# Minibinder mutations against a zinc ribbon domain-containing protein

The target is a zinc ribbon domain-containing protein from Candidatus Rokubacteria bacterium.

Target sequence: MSHRERRRILICPASGHAVNDPVGPFCGDHGARMFSDCPACGSEWSRTRDPRGEKGTDFCAQCGNPAPWLSRTELIQWLKACVQATDLEPAKRRELQEALDRIAELAPDDTKTAAGWDRLRAVAPRVWELAKPVINVLIGEGVRKMLRL

Starting binder: QSSSLSLAQLVALDFNMKRAKNYIQELERKIDDGDADEDDIELYEDNKKEFEKYKQRYEEAKKEYQ

This is the structural model for those sequences.
């Protein structure tokens, strides 16, 4: 690809679909302001192809920031992968995996989730830090109040 | 701080790589069943290239993390 080629590609934050040479900054399907750069690190957001068409990747390839279109279920699976990749003892990793599984089965504002989130924060603060940008998707308002977030 | 970033990078590459692999497998089934058109074959080849790119980046990042 030529360094001087100025093909403009924007990605809709609602669905991840990519638009080549868009007319304006808003998605025609969803009305959302589209983006090209990772909001966390500024790197150009990578694209991939899947059965539904060309889309942005689910995670920034440079810094790992999760895409805005990921569901709560997908974000919890991501946190489980982050726990698995830590250097925590296997028993602690299993404990957090089980806590996240229980959280995934409950509504975001179910107060039963508070203990599991508190445990994640205490045992794997590095993973907890990664969850902060998406805390509103992961944890309901009432539970966030209980956790003093 | 930088340890959290390295962890996020490894996990992101792994997820992006697995997504590409899953799509490759879906296209392989379609090709094997005789249901793939020229667009499907092009997408298959593109995703194989993306998978190898992510795999190489993942292996490089894993060395840095350790």
């Amino acid at each position: 690809m030529s360094h001087r080629e100025r093909r403009r590609i924007l990605i809709c934050p609602a669905s991840g679909h990519a638009v080549n040479d868009p007319v304006g900054p808003f998605c025609g399907d969803h009305g959302a302001r589209m983006f090209s750069d990772c909001p966390a690190c500024g790197s150009e957001w990578s694209r991939t192809r899947d059965p539904r068409g060309e889309k942005g990747t689910d995670f920034c390839a440079q810094c790992g920031n999760p895409a805005p279109w990921l569901s709560r279920t997908e974000l919890i699976q991501w946190l489980k992968a982050c726990v698995q990749a830590t250097d925590l003892e296997p028993a602690k990793r299993r404990e957090l995996q089980e806590a996240l599984d229980r959280i995934a089965e409950l509504a975001p504002d179910d107060t039963k989730t508070a203990a599991g989130w508190d445990r994640l924060r205490a045992v794997a603060p590095r993973v907890w830090e990664l969850a902060k940008p998406v805390i509103n998707v992961l944890i309901g308002e009432g539970v966030r109040k209980m956790l003093r977030l | 701080q930088s340890s959290s970033l390295s962890l996020a990078q490894l996990v992101a590459l792994d997820f992006n790589m697995k997504r590409a692999k899953n799509y490759i497998q879906e296209l392989e089934r379609k090709i094997d069943d005789g249901d793939a058109d020229e667009d499907d074959i092009e997408l298959y080849e593109d995703n194989k290239k993306e998978f190898e790119k992510y795999k190489q980046r993942y292996e490089e990042a894993k060395k840095e993390y350790q």

All structures and outcomes here are computed, and none has been confirmed by experiment.

## The target's Arg49 strand and Phe59 loop

The first mutant, Y23F, removes the hydroxyl from a tyrosine in binder helix 1 that lies against the target's Arg49, Asp50 and Pro51. Predicted affinity is essentially unchanged, and the starting design remains the parent. The ring still meets Asp50 and Pro51, so the hydroxyl appears dispensable.

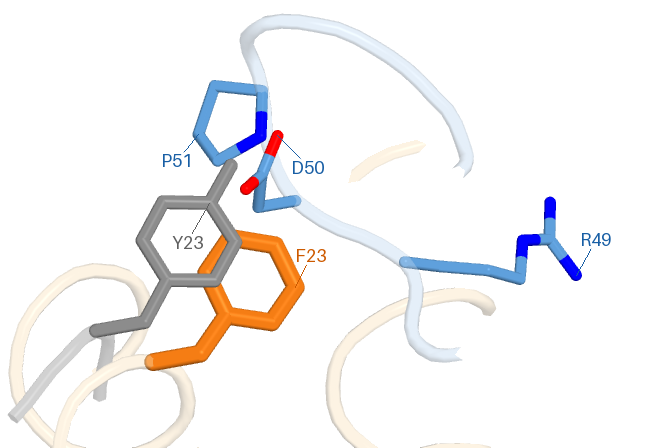
Y23F beside the target's Arg49, Asp50 and Pro51, with the old side chain gray, the new one orange and target residues blue. The close-ups each come from a single predicted structure, whose polar contacts are dashed; a bond that most other predictions lack is treated as absent in the text.

A12R and F15H come together in helix 1, where Ala12 rests on the target's Phe59 and Gly64, and Phe15 on its Phe59, Trp78 and Ala81. The pair is predicted to weaken binding and is dropped. Neither new residue can be placed reliably. Arginine may crowd the site, or histidine may be too polar for the aromatic patch.

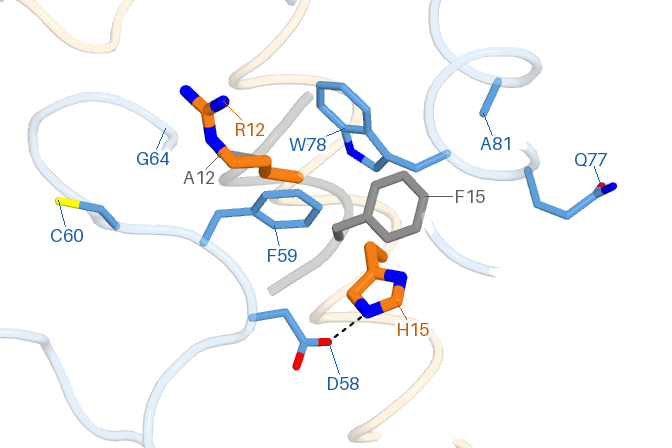
A12R and F15H near the target's Phe59, Gly64, Trp78 and Ala81.

L43A shortens a helix 2 leucine that touches the target's Arg49. Predicted affinity rises, and this mutant becomes the parent. Alanine keeps the same contact, which leaves the gain unexplained.

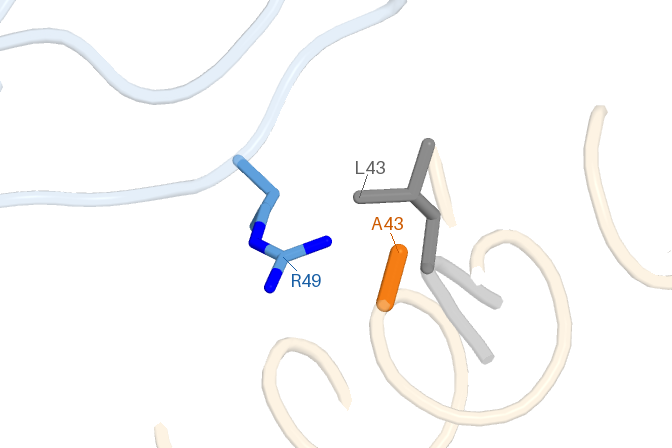
L43A next to the target's Arg49.

The next mutant combines R19Q and R57K. The binder's Arg19 forms a salt bridge with the target's Asp58 near the like-charged Lys55, while its Arg57, in helix 2, grazes Ala61 and Gln62. The computed effect is neutral, so the parent stays. Gln19 only brushes the target and Lys57 has no lasting contact. Relief from repulsion by Lys55 may offset the lost bridge.

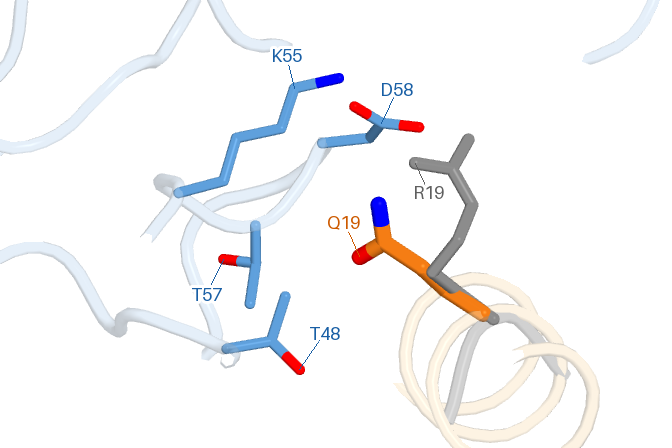
R19Q among the target's Thr48, Lys55, Thr57 and Asp58.

L27Y replaces a helix 1 leucine that has no consistent partner on the target. Predicted binding holds level, and leucine is retained. The tyrosine reaches the target's Pro51 and hydrogen-bonds to the backbone of Arg49 and Asp50, perhaps merely replacing bonds to water.

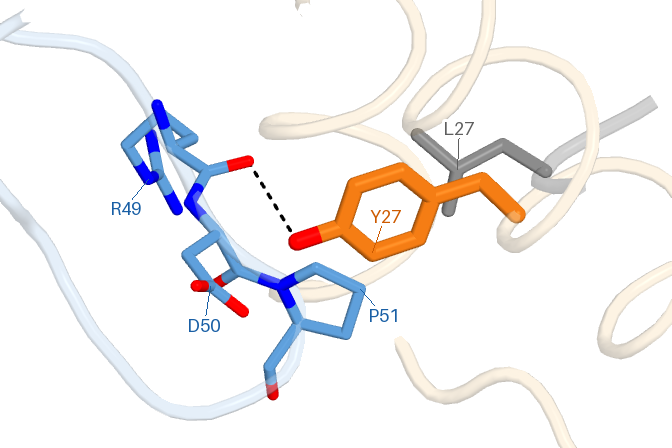
L27Y alongside the target's Arg49, Asp50 and Pro51.

Y23K and E26F alter the tyrosine lying along the target's Arg49 to Pro51 and a helix 1 glutamate that skims Pro51. Together they are computed to be unfavorable and are set aside. Lys23 forms a salt bridge with the target's Asp50, but Phe26 finds no stable partner, and the binder's Asn47 loses a hydrogen bond to the target's Thr48. An exposed ion pair may not repay the lost packing, though either mutation could be responsible.

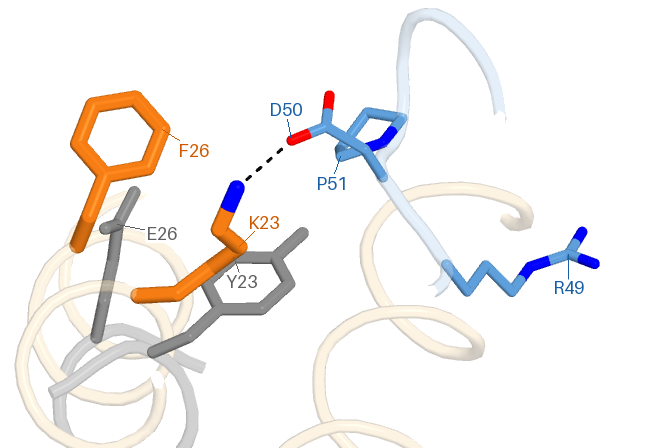
Y23K and E26F facing the target's Arg49, Asp50 and Pro51.

A43I is paired with R57Q, changing the alanine against the target's Arg49 and the arginine at the fringe of its Ala61 and Gln62. Predicted affinity hardly moves, and neither is kept. Ile43 also reaches the target's Asp50, while Gln57 stays marginal. Since isoleucine is tolerated here, small size alone seems an incomplete explanation for L43A.

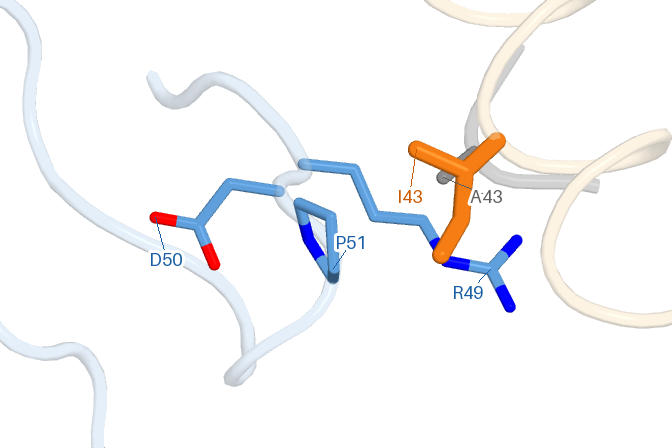
A43I by the target's Arg49, Asp50 and Pro51.

## The target's helices

S3L changes a serine at the start of helix 1 that touches and hydrogen-bonds to the target's Arg126. The mutation is computed to be neutral and is not adopted. Leucine lies against Arg126 without the hydrogen bond, suggesting that bond is replaceable.

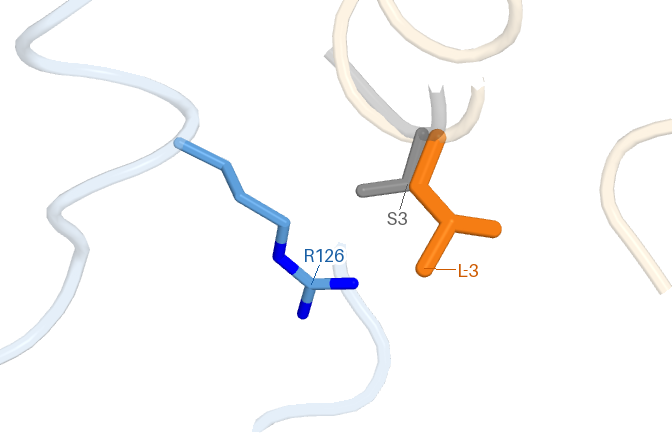
S3L beside the target's Arg126.

L7I swaps in an isomer where the binder's Leu7 contacts the target's Ala85 and Leu130. It is predicted to strengthen binding and joins the parent. Isoleucine keeps Leu130 and trades Ala85 for Cys82 and Thr86, while the binder's Ser4 also settles against Leu130. Branching closer to the backbone probably fits this largely nonpolar surface better.

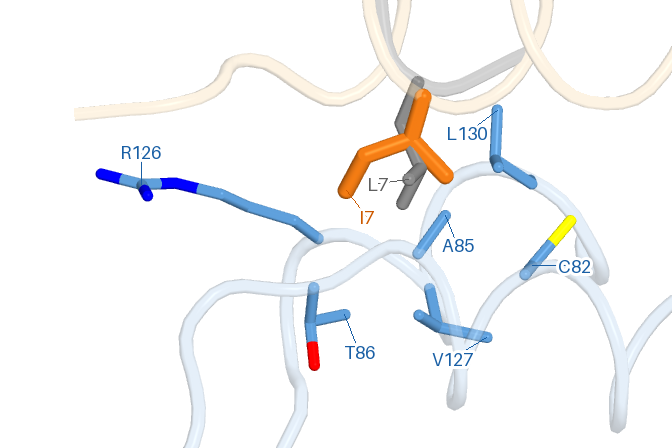
L7I among the target's Cys82, Ala85, Thr86 and Leu130.

## The target's strands and the loop from Thr57 to Gly64

Y23E and E26V replace a tyrosine now resting on the target's Asp50 and the glutamate at the edge of its Pro51. Predicted binding is about the same, and the parent stands. Glu23 sits against the like-charged Asp50, Val26 makes no regular contact, and the binder's Arg19 loses its bridge to the target's Asp58. These contacts do not explain the absence of a penalty.

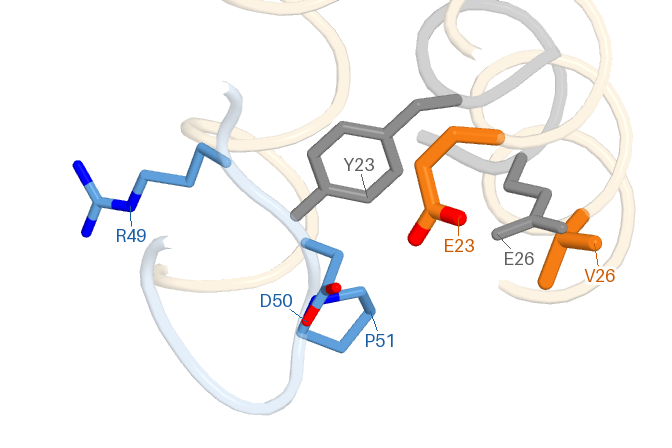
Y23E and E26V near the target's Arg49, Asp50 and Pro51.

Y54F takes the hydroxyl off a helix 2 tyrosine in faint contact with the target's Ser46, Thr57 and Ala61. The change is computed to be favorable and is carried forward. Phenylalanine packs against those same residues, the binder's Leu13 meets the target's Ala61, and its Arg19 gains a hydrogen bond to the target's Lys55 backbone. The ring can probably sit closer without a polar tip to accommodate.

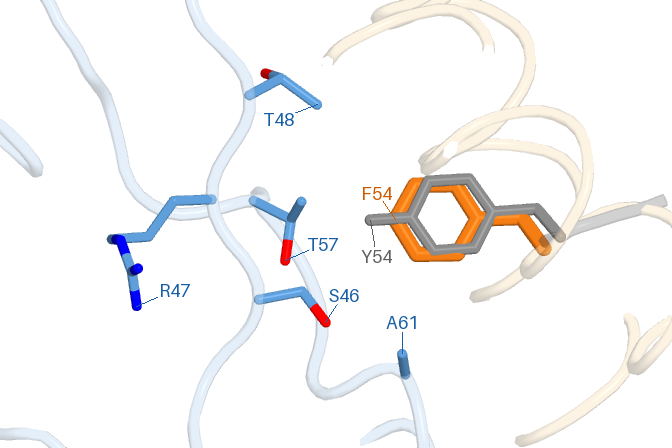
Y54F against the target's Ser46, Thr57 and Ala61.

L5V and R19E both fall in helix 1. Leu5 touches the target's Cys63. Arg19 bridges to the target's Asp58, rests on Thr57, and hydrogen-bonds to Thr48 and the backbone of Lys55 and Gly56. Predicted affinity falls sharply, and the mutant is discarded. Val5 no longer holds Cys63. Glu19 pairs with Lys55 and bonds to the Asp58 backbone, but lies near that residue's negative charge. Given the earlier tolerance of glutamine, repulsion may matter more than losing arginine, although L5V could account for the drop too.

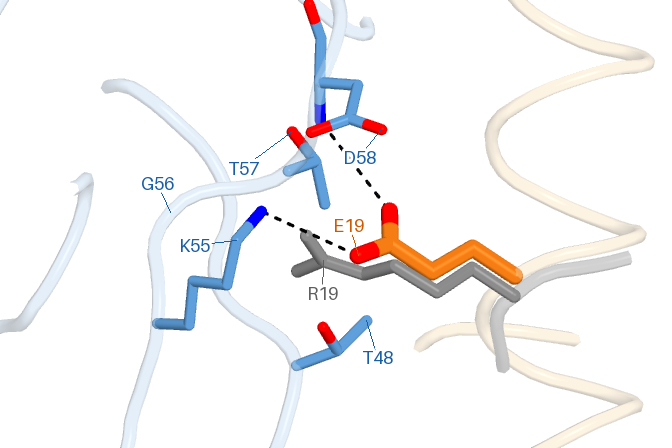
R19E among the target's Thr48, Lys55, Gly56, Thr57 and Asp58.

A12G removes the methyl group that the binder places against the target's Phe59 and Gly64. Predicted affinity rises, making this the new parent. Glycine only grazes Phe59, but the binder's Ala8 now meets Gly64 and its Asn16 meets Phe59. Glycine usually costs helix stability, yet here it seems to let the helix approach the loop more closely.

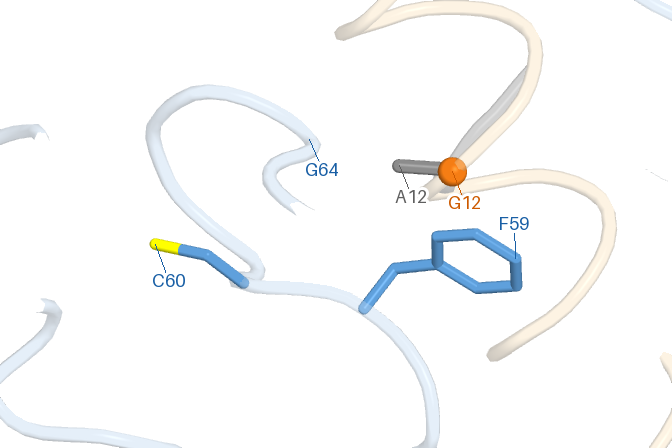
A12G opposite the target's Phe59, Cys60 and Gly64.

E26A trims a binder glutamate that by now has no persistent target contact. No real change in binding is predicted, so glutamate stays. Alanine is equally unengaged, consistent with a position outside the interface.

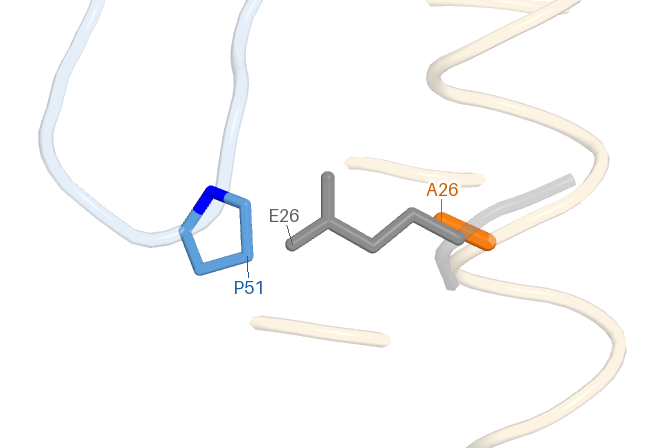
E26A near the target's Pro51.

N47Q and Y65Q alter helix 2. Asn47 lies against the target's Arg49 and hydrogen-bonds to its backbone, while Tyr65 bonds to the backbone of the target's Ala85. The combination is predicted to weaken binding and is not kept. Gln47 preserves its contacts and adds a bond to the target's Thr48, but the binder's Arg19 and Tyr23 lose that residue. Gln65 lets go of Ala85. Either the rearrangement or the lost tyrosine bond could be the cause.

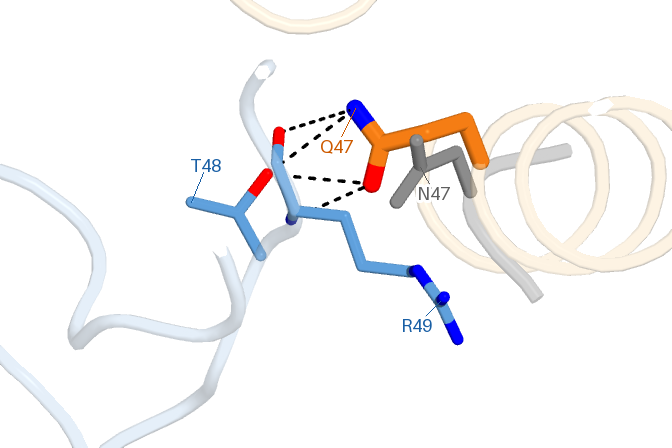
N47Q beside the target's Thr48 and Arg49.

Q9E puts a charge on a helix 1 glutamine that touches the target's Cys63 and hydrogen-bonds to its Gln62 backbone. This is computed to be unfavorable, and glutamine remains. Glutamate keeps the Cys63 contact but loses the bond, and the binder's Leu5 and Ala8 slip off the loop. The likely reason is that a carboxylate cannot donate a hydrogen bond to a backbone carbonyl.

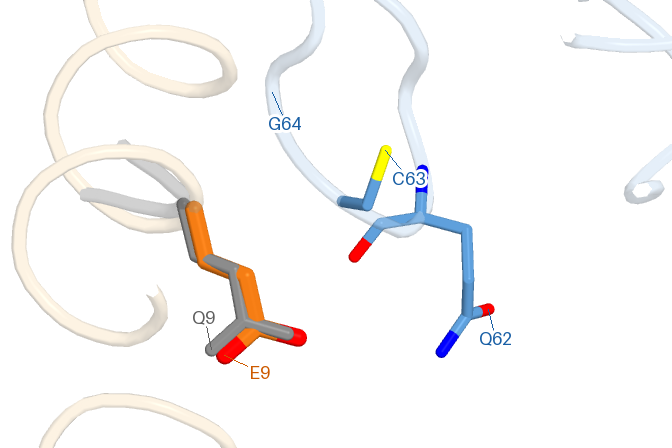
Q9E by the target's Gln62, Cys63 and Gly64.

G12Y places a large ring where the binder's glycine just skims the target's Phe59. Predicted affinity falls steeply, so the parent is unchanged. Tyrosine contacts the target's Cys60 and Ala61, but the binder shifts, and its Ala8 and Gln9 lose their hold on Gly64 and Gln62. The ring appears to wedge the helix away from the loop.

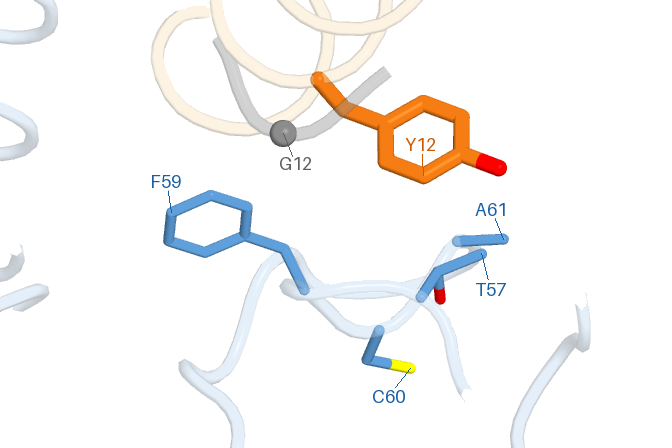
G12Y among the target's Thr57, Phe59, Cys60 and Ala61.

## Opposite ends of binder helix 1

S3E and Y23L change a serine now in slight contact with the target's Arg126 and the tyrosine spanning its Thr48, Arg49 and Asp50. The pair is predicted to strengthen binding and is adopted. Glu3 forms a salt bridge with Arg126, despite the target's nearby Asp87. Leu23 rests on Thr48 and Asp50, and the binder's Arg19 gains a bridge to Asp50. Better charge pairing is a plausible reason, but neither mutation can be credited alone.

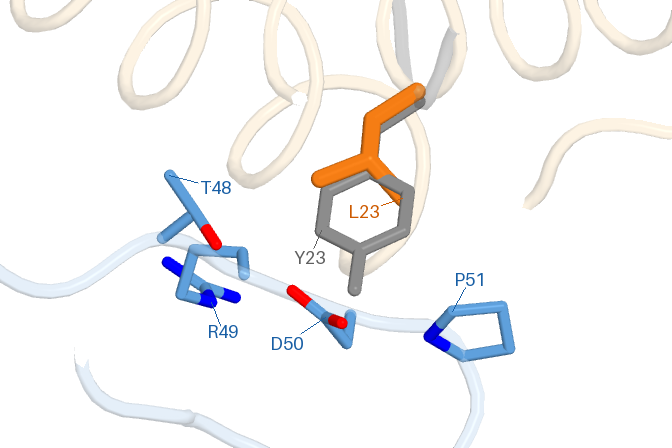
Y23L beside the target's Thr48, Arg49, Asp50 and Pro51.

## The whole interface

The best design carries S3E, L7I, A12G, Y23L, L43A and Y54F. Its modelled interface is confident, and its predicted binding is far stronger than that of the starting design.

Final binder: QSESLSIAQLVGLDFNMKRAKNLIQELERKIDDGDADEDDIEAYEDNKKEFEKFKQRYEEAKKEYQ

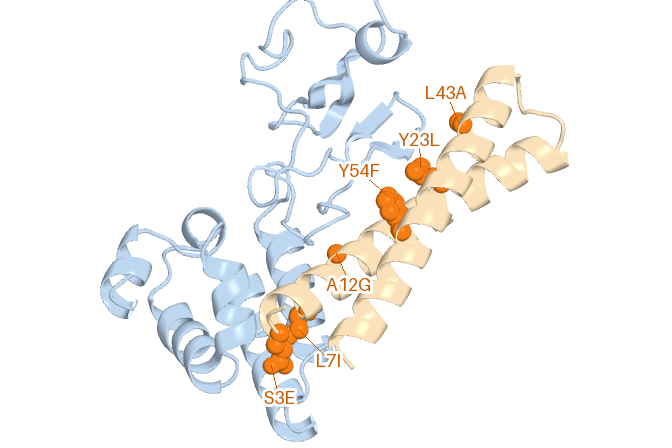
The final complex, with the target pale blue, the binder pale orange and side chains that differ from the start as orange spheres.

The predictions favor a close fit between binder helix 1 and the target's loop from Phe59 to Gly64, with glycine at binder position 12 and a hydrogen-bond donor such as glutamine at 9. They also favor nonpolar side chains of the right shape: isoleucine at 7 against the target's Cys82 and Leu130, and phenylalanine at 54 against its Ser46, Thr57 and Ala61. Alanine is preferred to leucine at 43.

The binder's Leu5, Phe15, Arg19, Asn47 and Tyr65 are sensible to keep, though each was changed only alongside another mutation. Glu3 and Leu23 are likewise supported only as a pair. The binder's Val11, Asn16 and Asp46 hold their contacts in the final design but are untested, while positions 26 and 27 seem to offer little.

The predictions argue against bulk at binder position 12, a carboxylate at 9 and, less certainly, a negative charge at 19 facing the target's Asp58.